# Changing a nanobody against a DUF4160 protein

The target is a DUF4160 domain-containing protein from the Bacteroidota/Chlorobiota group.

Target sequence: MPTVFEILGYRFFFYSNESNEPIHVHVEKGDAEAKIWMNPILEQYAYGFKSRERKEIIKLAKENSDKIIKSWNEHFKK

Starting nanobody, numbered sequentially along the chain: QVQLQESGGGLEQPGGSLRLSCATSGVIFSDILPGWYRQAPGKQRELVATFTESGGILYADFVEGRFTISRDNAKNTVYLQMNGLRPEDTAVYYCHAIGIKERRRRLPHYWGQGTQVTVSS

Predicted starting complex, target first:
Amino acid sequence: MPTVFEILGYRFFFYSNESNEPIHVHVEKGDAEAKIWMNPILEQYAYGFKSRERKEIIKLAKENSDKIIKSWNEHFKK
Amino acid sequence: QVQLQESGGGLEQPGGSLRLSCATSGVIFSDILPGWYRQAPGKQRELVATFTESGGILYADFVEGRFTISRDNAKNTVYLQMNGLRPEDTAVYYCHAIGIKERRRRLPHYWGQGTQVTVSS
Repeated sequence: MPTVFEILGYRFFFYSNESNEPIHVHVEKGDAEAKIWMNPILEQYAYGFKSRERKEIIKLAKENSDKIIKSWNEHFKK
Repeated sequence: QVQLQESGGGLEQPGGSLRLSCATSGVIFSDILPGWYRQAPGKQRELVATFTESGGILYADFVEGRFTISRDNAKNTVYLQMNGLRPEDTAVYYCHAIGIKERRRRLPHYWGQGTQVTVSS
């Protein structure tokens, strides 16, 4: 599960076998996990995150979208 | 025990329409995020459409506005209205759900048995 980046304790990463889904990133911190679609940026789900953290995750996904998209294309050769 | 049962598949001509249904049981409907995937022979299963926890809907790019996901909470049923069908849409269509109430690192995924959609060339 390659890490795209880690910031403020949030790990943004991909699972190895999701190449047949629209571009998305997973986010974890402790036992909490979220799945964020990137086009458009939408939260699929967020387990264990507080409301403030959910907003922060979306903001970070938007701010780092070019990096996430580039890493996705490199990892899945798209 | 969670069960997802699809219906409404069949044979259509290009440009035609089909409406798929997925009846859910064994789970509280508000505790899942339902969606649809498809798998053509020799290909990997791919997302078609899904509800999100934030209240939106995501469609795969290939849908191109032709399909509409909807749900009826009173009937615990999710639908896929498929219009403008193309031969490329030929696949087994699977009802899918993510359980969002459980306290787990990975949320449970549930799958139906699938319903065949065939669009003649």

Nothing here is measured in a lab: every structure and every outcome is a computed prediction.

## Trial 1: L33P

Q: The binder's L33, in CDR1, only grazes target Q44 and Y45. Is L33P predicted to match, exceed or fall short of the starting design, our current lead?

A: It falls short, and the model cannot place it reliably on the target. Such light contacts hardly explain this, so leucine may matter more for the shape of its own loop.

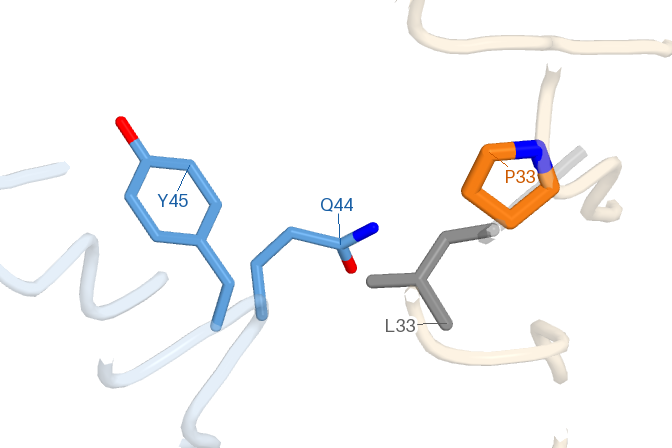
L33P beside target Q44 and Y45, with the old side chain gray, the new one orange and target residues blue, as in all the close-ups. These views use one predicted model apiece and draw its polar contacts as dashes; the text goes by what most predictions agree on, which may be fewer bonds.

## Trial 2: E53S

Q: In CDR2, E53 pairs backbone to backbone with target Q44, rests against Y45, hydrogen-bonds to the A46 backbone and lies near the like-charged E43. Is E53S predicted to bind worse than the current lead?

A: No, they are comparable, and the lead stays. Serine keeps the backbone pairing and the Y45 contact, and hydrogen-bonds to E43 and the Q44 backbone. Losing the A46 bond may offset the relief from charge repulsion.

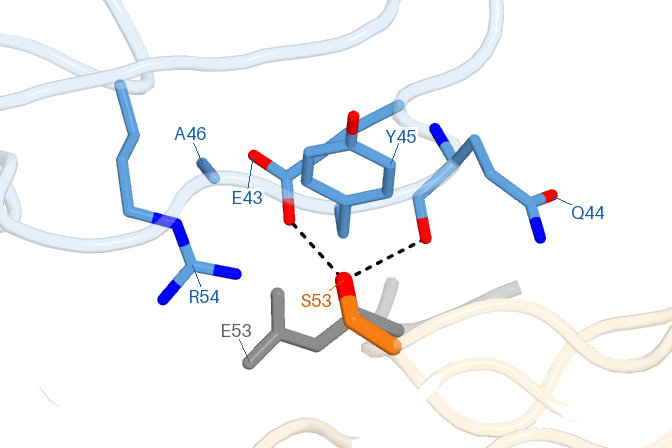
E53S with target E43, Q44, Y45, A46 and R54.

## Trial 3: L33N

Q: The binder's L33, which brushes target Q44 and Y45, now becomes a polar asparagine. Is this a stronger or weaker predicted binder than the current lead?

A: A weaker one, with no dependable binding arrangement, so it is dropped. Asparagine lacks proline's rigid ring, which suggests that the shared problem is losing leucine itself.

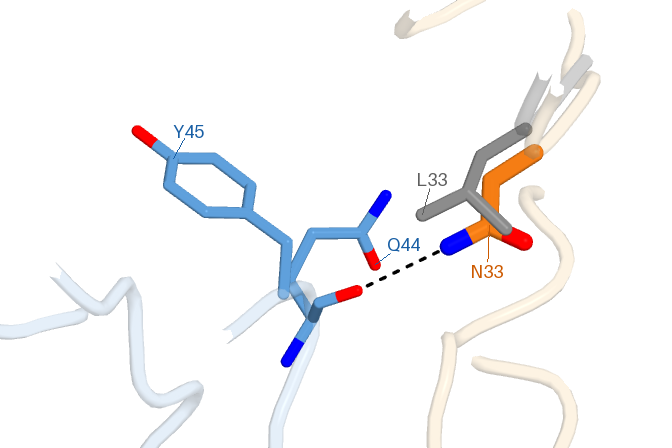
L33N with target Q44 and Y45.

## Trial 4: I98V

Q: I98, in CDR3, lies against target Q44 and Y45. What does I98V do to predicted binding strength?

A: It decreases, and the docking becomes uncertain. Valine is just one carbon smaller, so the fit against this target strand may depend on isoleucine's full reach. I98 stays.

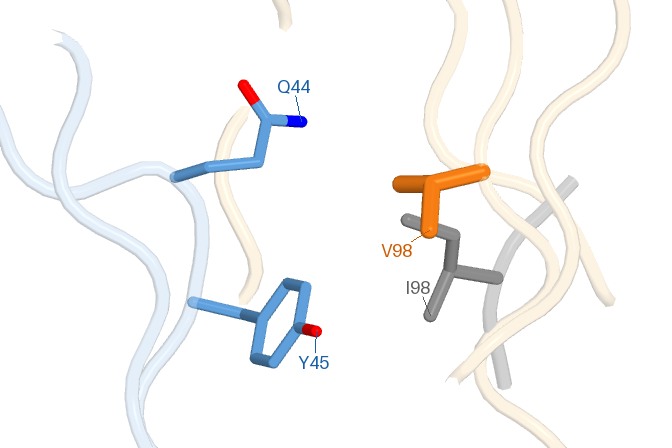
I98V with target Q44 and Y45.

## Trial 5: T52E

Q: T52, in CDR2, sits against target Q44. Does T52E retain, exceed or fall short of the current lead's predicted binding?

A: It falls short, without a convincing modelled complex, and is discarded. Glutamate is longer than threonine and may not fit here; its negative charge would also be near target E43.

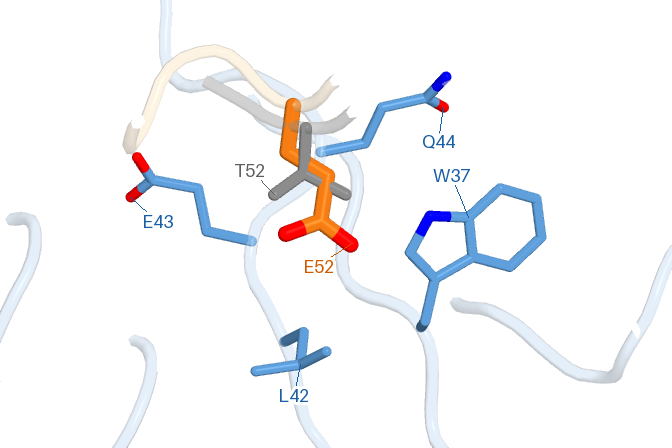
T52E with target W37, L42, E43 and Q44.

## Trial 6: S54D

Q: The binder's S54, in CDR2, hydrogen-bonds to the backbone of target E43. Is S54D expected to bind worse than the current lead?

A: Yes, and its position on the target is unresolved. A plausible cause is repulsion between the new aspartate and E43. The change is not kept.

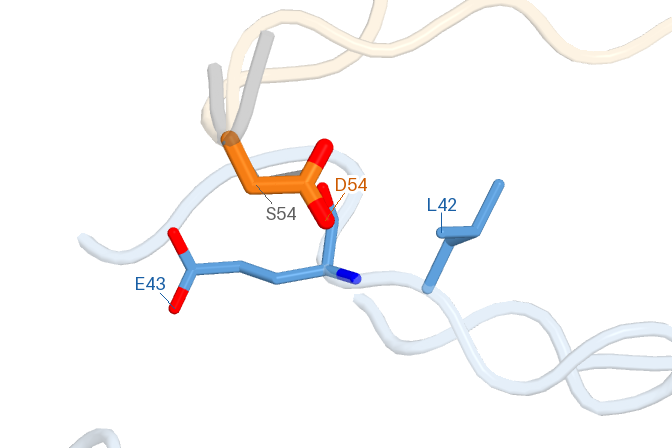
S54D, laid onto the earlier design's pose, with target L42 and E43.

## Trial 7: T50E

Q: T50, in CDR2, hydrogen-bonds to target Q44. Does T50E make a stronger or weaker predicted binder than the current lead?

A: A weaker one, which the model cannot dock with certainty. A long, charged side chain probably suits the space beside target W37 and Q44 less well than compact threonine. T50 stays.

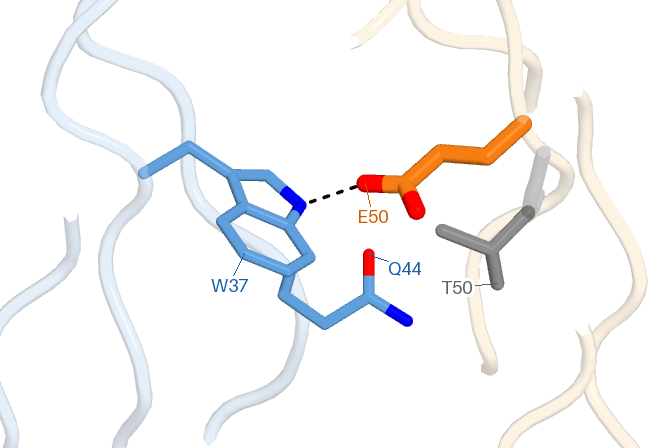
T50E with target W37 and Q44.

## Trial 8: L33H and F51K

Q: The binder's L33 lightly touches target Q44 and Y45, while F51, in CDR2, makes a backbone hydrogen bond to that Q44. How do L33H and F51K together affect predicted binding?

A: It weakens, no reliable complex emerges, and both are dropped. The other replacements of L33 also fare badly, but this pair cannot tell us which change is responsible.

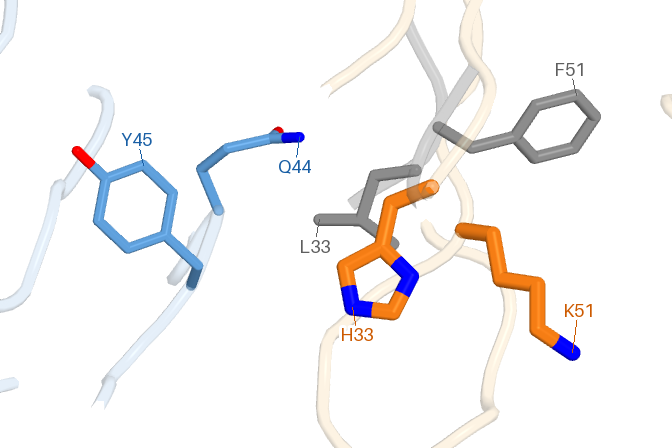
L33H and F51K with target Q44 and Y45.

## Trial 9: T50N

Q: The binder's T50, a hydrogen-bond partner of target Q44, becomes asparagine. Does predicted binding match, exceed or fall short of the current lead's?

A: It falls short, with doubtful placement, so threonine remains. Asparagine is neutral and can hydrogen-bond too, which suggests that threonine's shape matters along with its polarity.

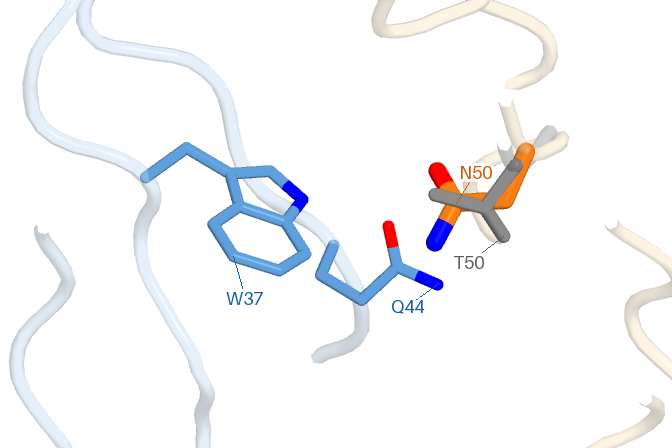
T50N with target W37 and Q44.

## Trial 10: T50I and R103Y

Q: The binder's T50 hydrogen-bonds to target Q44, and R103, in CDR3, leans on target Y47. Is the variant with T50I and R103Y predicted to bind worse than the current lead?

A: Yes, and it has no trustworthy pose, so it is set aside. Isoleucine keeps threonine's branching but lacks its hydroxyl. That could matter, although this trial alone cannot separate the changes.

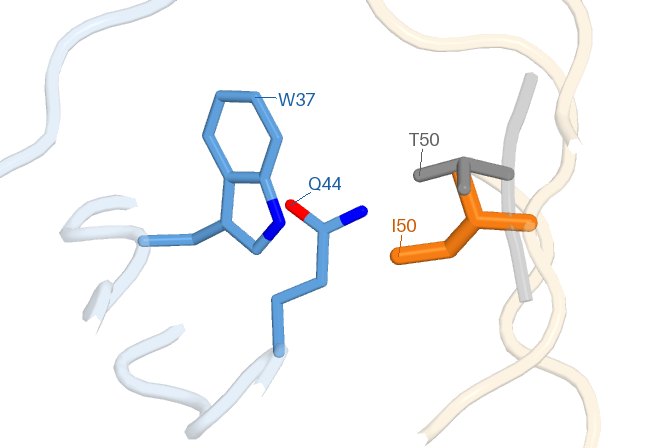
T50I with target W37 and Q44.

## Trial 11: L58S

Q: L58, in CDR2, nestles against target P22 and W37. Is L58S a stronger or weaker predicted binder than the current lead?

A: A weaker one, with no settled position on the target. Small, polar serine probably leaves these nonpolar rings poorly covered. The lead is unchanged.

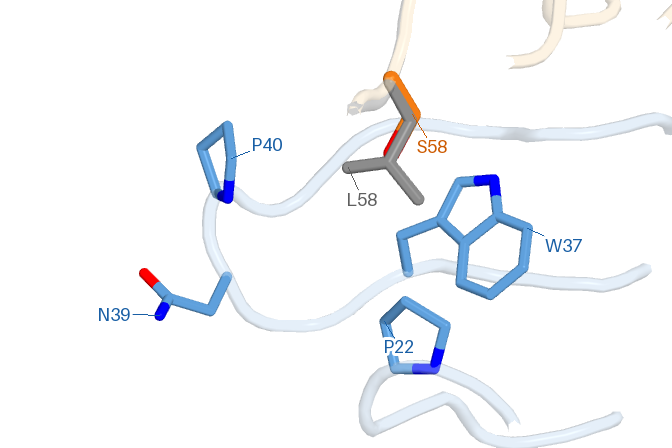
L58S, laid onto the earlier design's pose, with target P22, W37, N39 and P40.

## Trial 12: R103Y

Q: The binder's R103 lies against target Y47. What is the predicted effect of R103Y alone?

A: Binding is about the same, and the lead stays. Tyrosine also rests on Y47, apparently an adequate substitute. Elsewhere, binder T52 reaches target L42, binder E102 gains a backbone hydrogen bond to Y47, and binder R105 no longer sits near the like-charged target R11. This result points to T50I as the likely trouble in trial 10.

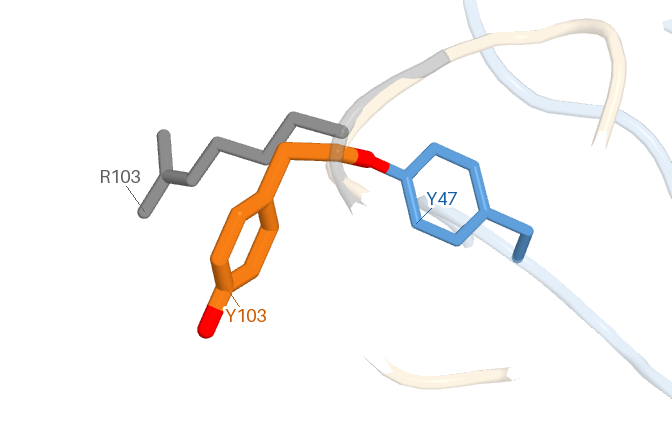
R103Y with target Y47.

## Trial 13: T52W

Q: The binder's T52, in contact with target Q44, becomes tryptophan. Does the variant retain, exceed or fall short of the current lead's predicted binding?

A: It falls short, cannot be placed reliably and is dropped. Glutamate and tryptophan differ in chemistry but are both larger than threonine, so space is probably tight here.

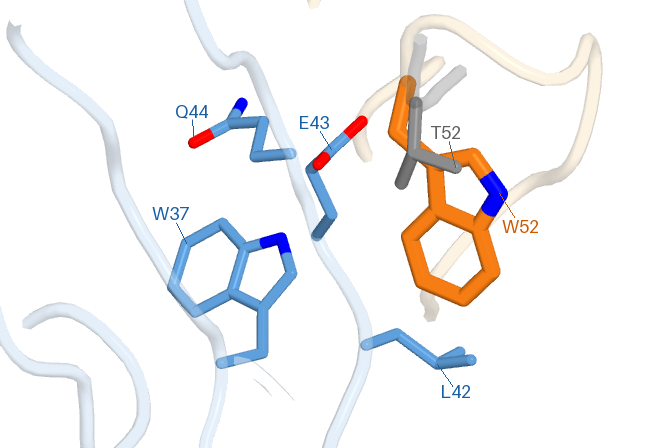
T52W with target W37, L42, E43 and Q44.

## Trial 14: E53Y and R105A

Q: The binder's E53 contacts target Q44, Y45 and A46, close to E43. R105, in CDR3, forms a salt bridge with target E28 but lies near the positive R11. Do E53Y and R105A together worsen predicted binding?

A: No, it is comparable, and neither is carried forward. Y53 keeps the Q44 backbone pairing and touches Y45 and target R54, but loses the A46 bond. A105 merely skims target E33, while binder R103 gains a hydrogen bond to the target's D31 backbone. The salt bridge seems dispensable in this combination, though gains and losses may cancel.

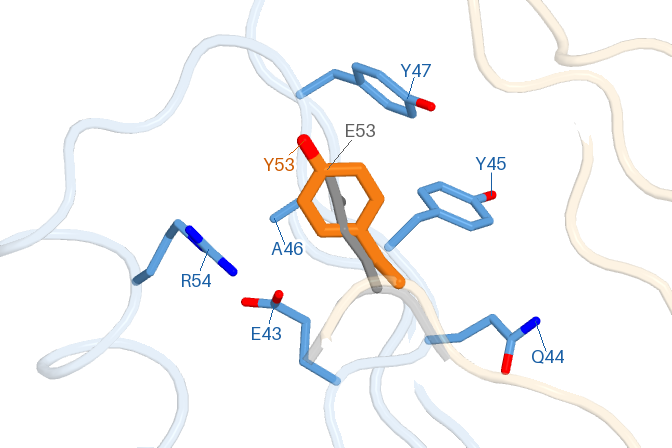
E53Y with target E43, Q44, Y45, A46, Y47 and R54.

## Trial 15: S54R and R103K

Q: The binder's S54 hydrogen-bonds to the target's E43 backbone, and R103 rests on target Y47. Do S54R and R103K give a stronger or weaker predicted binder than the current lead?

A: A stronger one, which becomes the current lead with both changes. The contacts do not explain it well: binder R54 sits near the target's own positive R54, and K103 holds no consistent contact, although binder T52 gains one with target L42. A positive charge near target E43 might help, given aspartate's poor showing, but neither change can be credited alone.

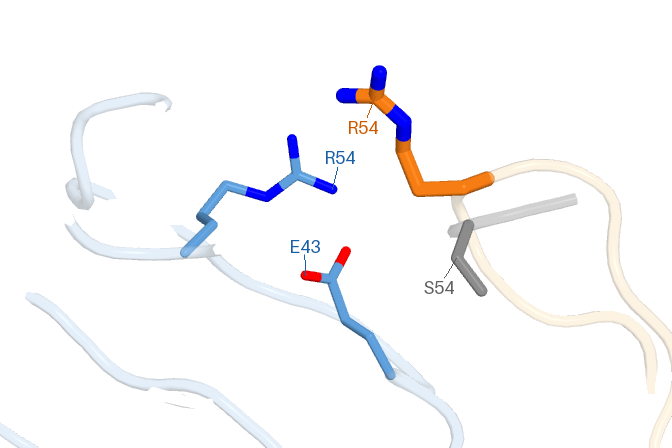
S54R with target E43 and R54.

## Trial 16: I57R

Q: I57, in CDR2, makes only glancing contact with target L42. How does I57R affect predicted binding?

A: It decreases, so I57 stays. Arginine finds no lasting partner, and neighbouring binder L58 loses touch with target P22. Isoleucine may help hold that neighbour in place.

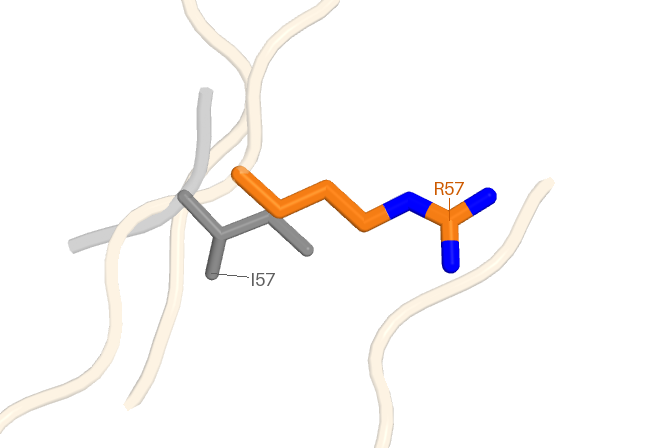
I57R, with no target residue close enough to be drawn.

## Trial 17: E53Q

Q: The binder's E53 still engages target Q44, Y45 and A46 while lying near the negative E43. Does E53Q retain, exceed or fall short of the current lead's predicted binding?

A: It exceeds it and becomes the current lead. Glutamine keeps the Q44 backbone pairing, the Y45 contact and the A46 hydrogen bond, without the like charge. Serine and tyrosine, tried in the starting design, also remove the charge but give up the A46 bond. The gain therefore probably comes from neutralizing the side chain while preserving its fit.

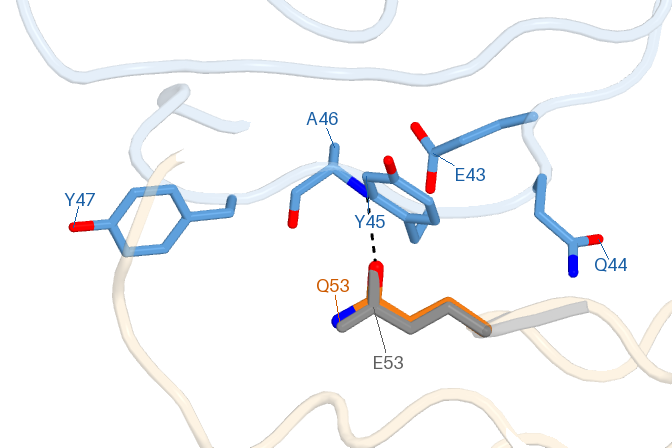
E53Q with target E43, Q44, Y45, A46 and Y47.

## Trial 18: T50N and K103I

Q: In the current lead, T50 touches target W37 and hydrogen-bonds to target Q44, while K103 now lies against target Y47 and makes a backbone hydrogen bond to it. Is the variant with T50N and K103I predicted to bind worse?

A: Yes, far worse, and it is discarded. N50 keeps a bond to Q44 but loses W37, and I103 touches Y47 without the hydrogen bond. Binder I98 also loses target Q44, and binder R104 its backbone bond to Y47. T50N is suspect after trial 9, but K103I may contribute.

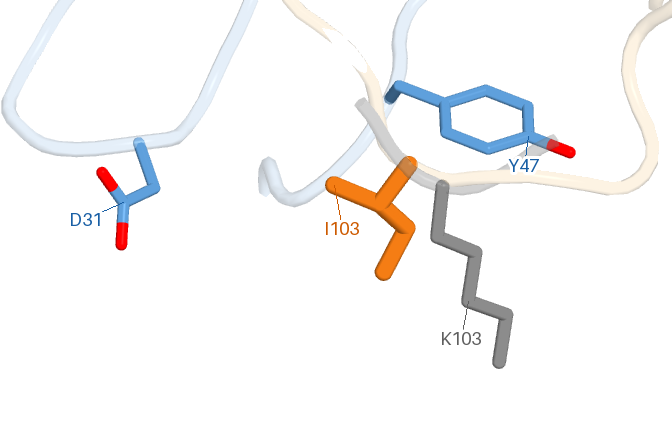
K103I with target D31 and Y47.

## Trial 19: L58F

Q: The binder's L58 lies against target P22 and W37. Is L58F a stronger or weaker predicted binder than the current lead?

A: A far stronger one, and it takes the lead. Phenylalanine keeps both contacts and extends to target N39 and L42. Binder Q44 and F51 gain backbone hydrogen bonds to target N20 and Q44, respectively, while binder T50 loses target W37 and binder I98 loses target Q44. The broad ring probably fills this largely nonpolar patch better than leucine, just as serine seems to underfill it.

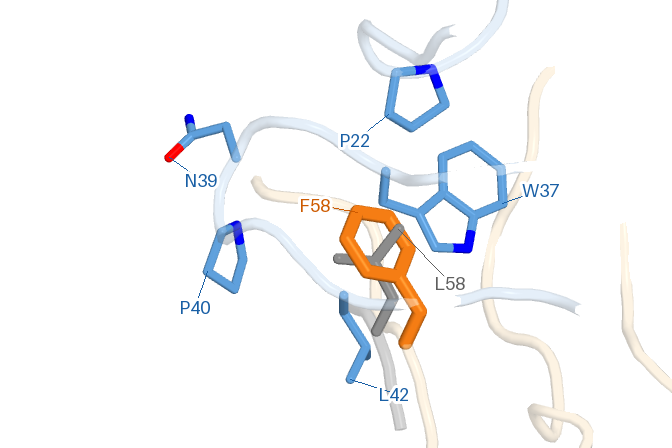
L58F with target P22, W37, N39, P40 and L42.

## The resulting design

The best design overall carries E53Q, S54R, L58F and R103K. It is predicted to bind far better than the start, with a confidently modelled interface.

Final sequence: QVQLQESGGGLEQPGGSLRLSCATSGVIFSDILPGWYRQAPGKQRELVATFTQRGGIFYADFVEGRFTISRDNAKNTVYLQMNGLRPEDTAVYYCHAIGIKEKRRRLPHYWGQGTQVTVSS

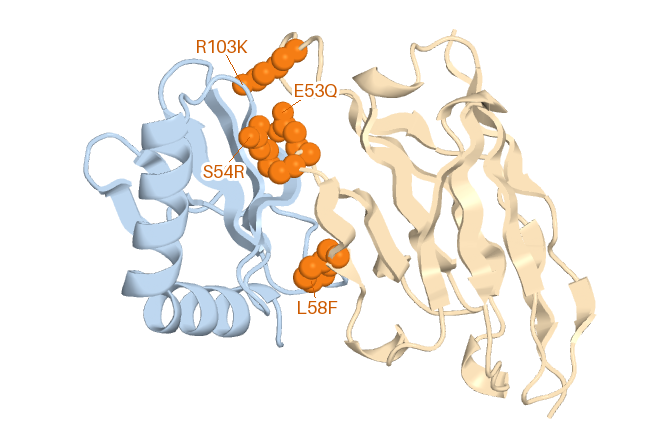
The whole final complex, with the target pale blue, the binder pale orange and the side chains that differ from the start as orange spheres.

## What this target wants

The predictions favor a CDR2 that fits closely along the target strand from L42 to Y47. That means compact threonines at binder positions 50 and 52, backbone hydrogen bonds from 51 and 53 to target Q44, and a neutral glutamine at 53 that keeps the bond to A46. Position 58 does best with an aromatic ring covering target P22, W37, N39 and L42.

In CDR3, I98 and L107 supply nonpolar contact with target Y45, and R106 rests on target Y15. Position 103 accepts more than one side chain against target Y47; in the final model, its lysine also bonds to the target's D31 backbone and forms a salt bridge with E33. That lysine and the binder's R54 are supported only as a pair. The framework contributes too, though it goes untested: binder Y37, Q44 and R45 hydrogen-bond to the target's S19–E21 loop, and L47 meets target P22 and W37.

The predictions argue against acidic side chains near target E43, replacing binder T50, enlarging T52, and shrinking the side chains at 58 or 98. They also favor keeping binder L33 and I57, which seem to matter despite their slight contact with the target.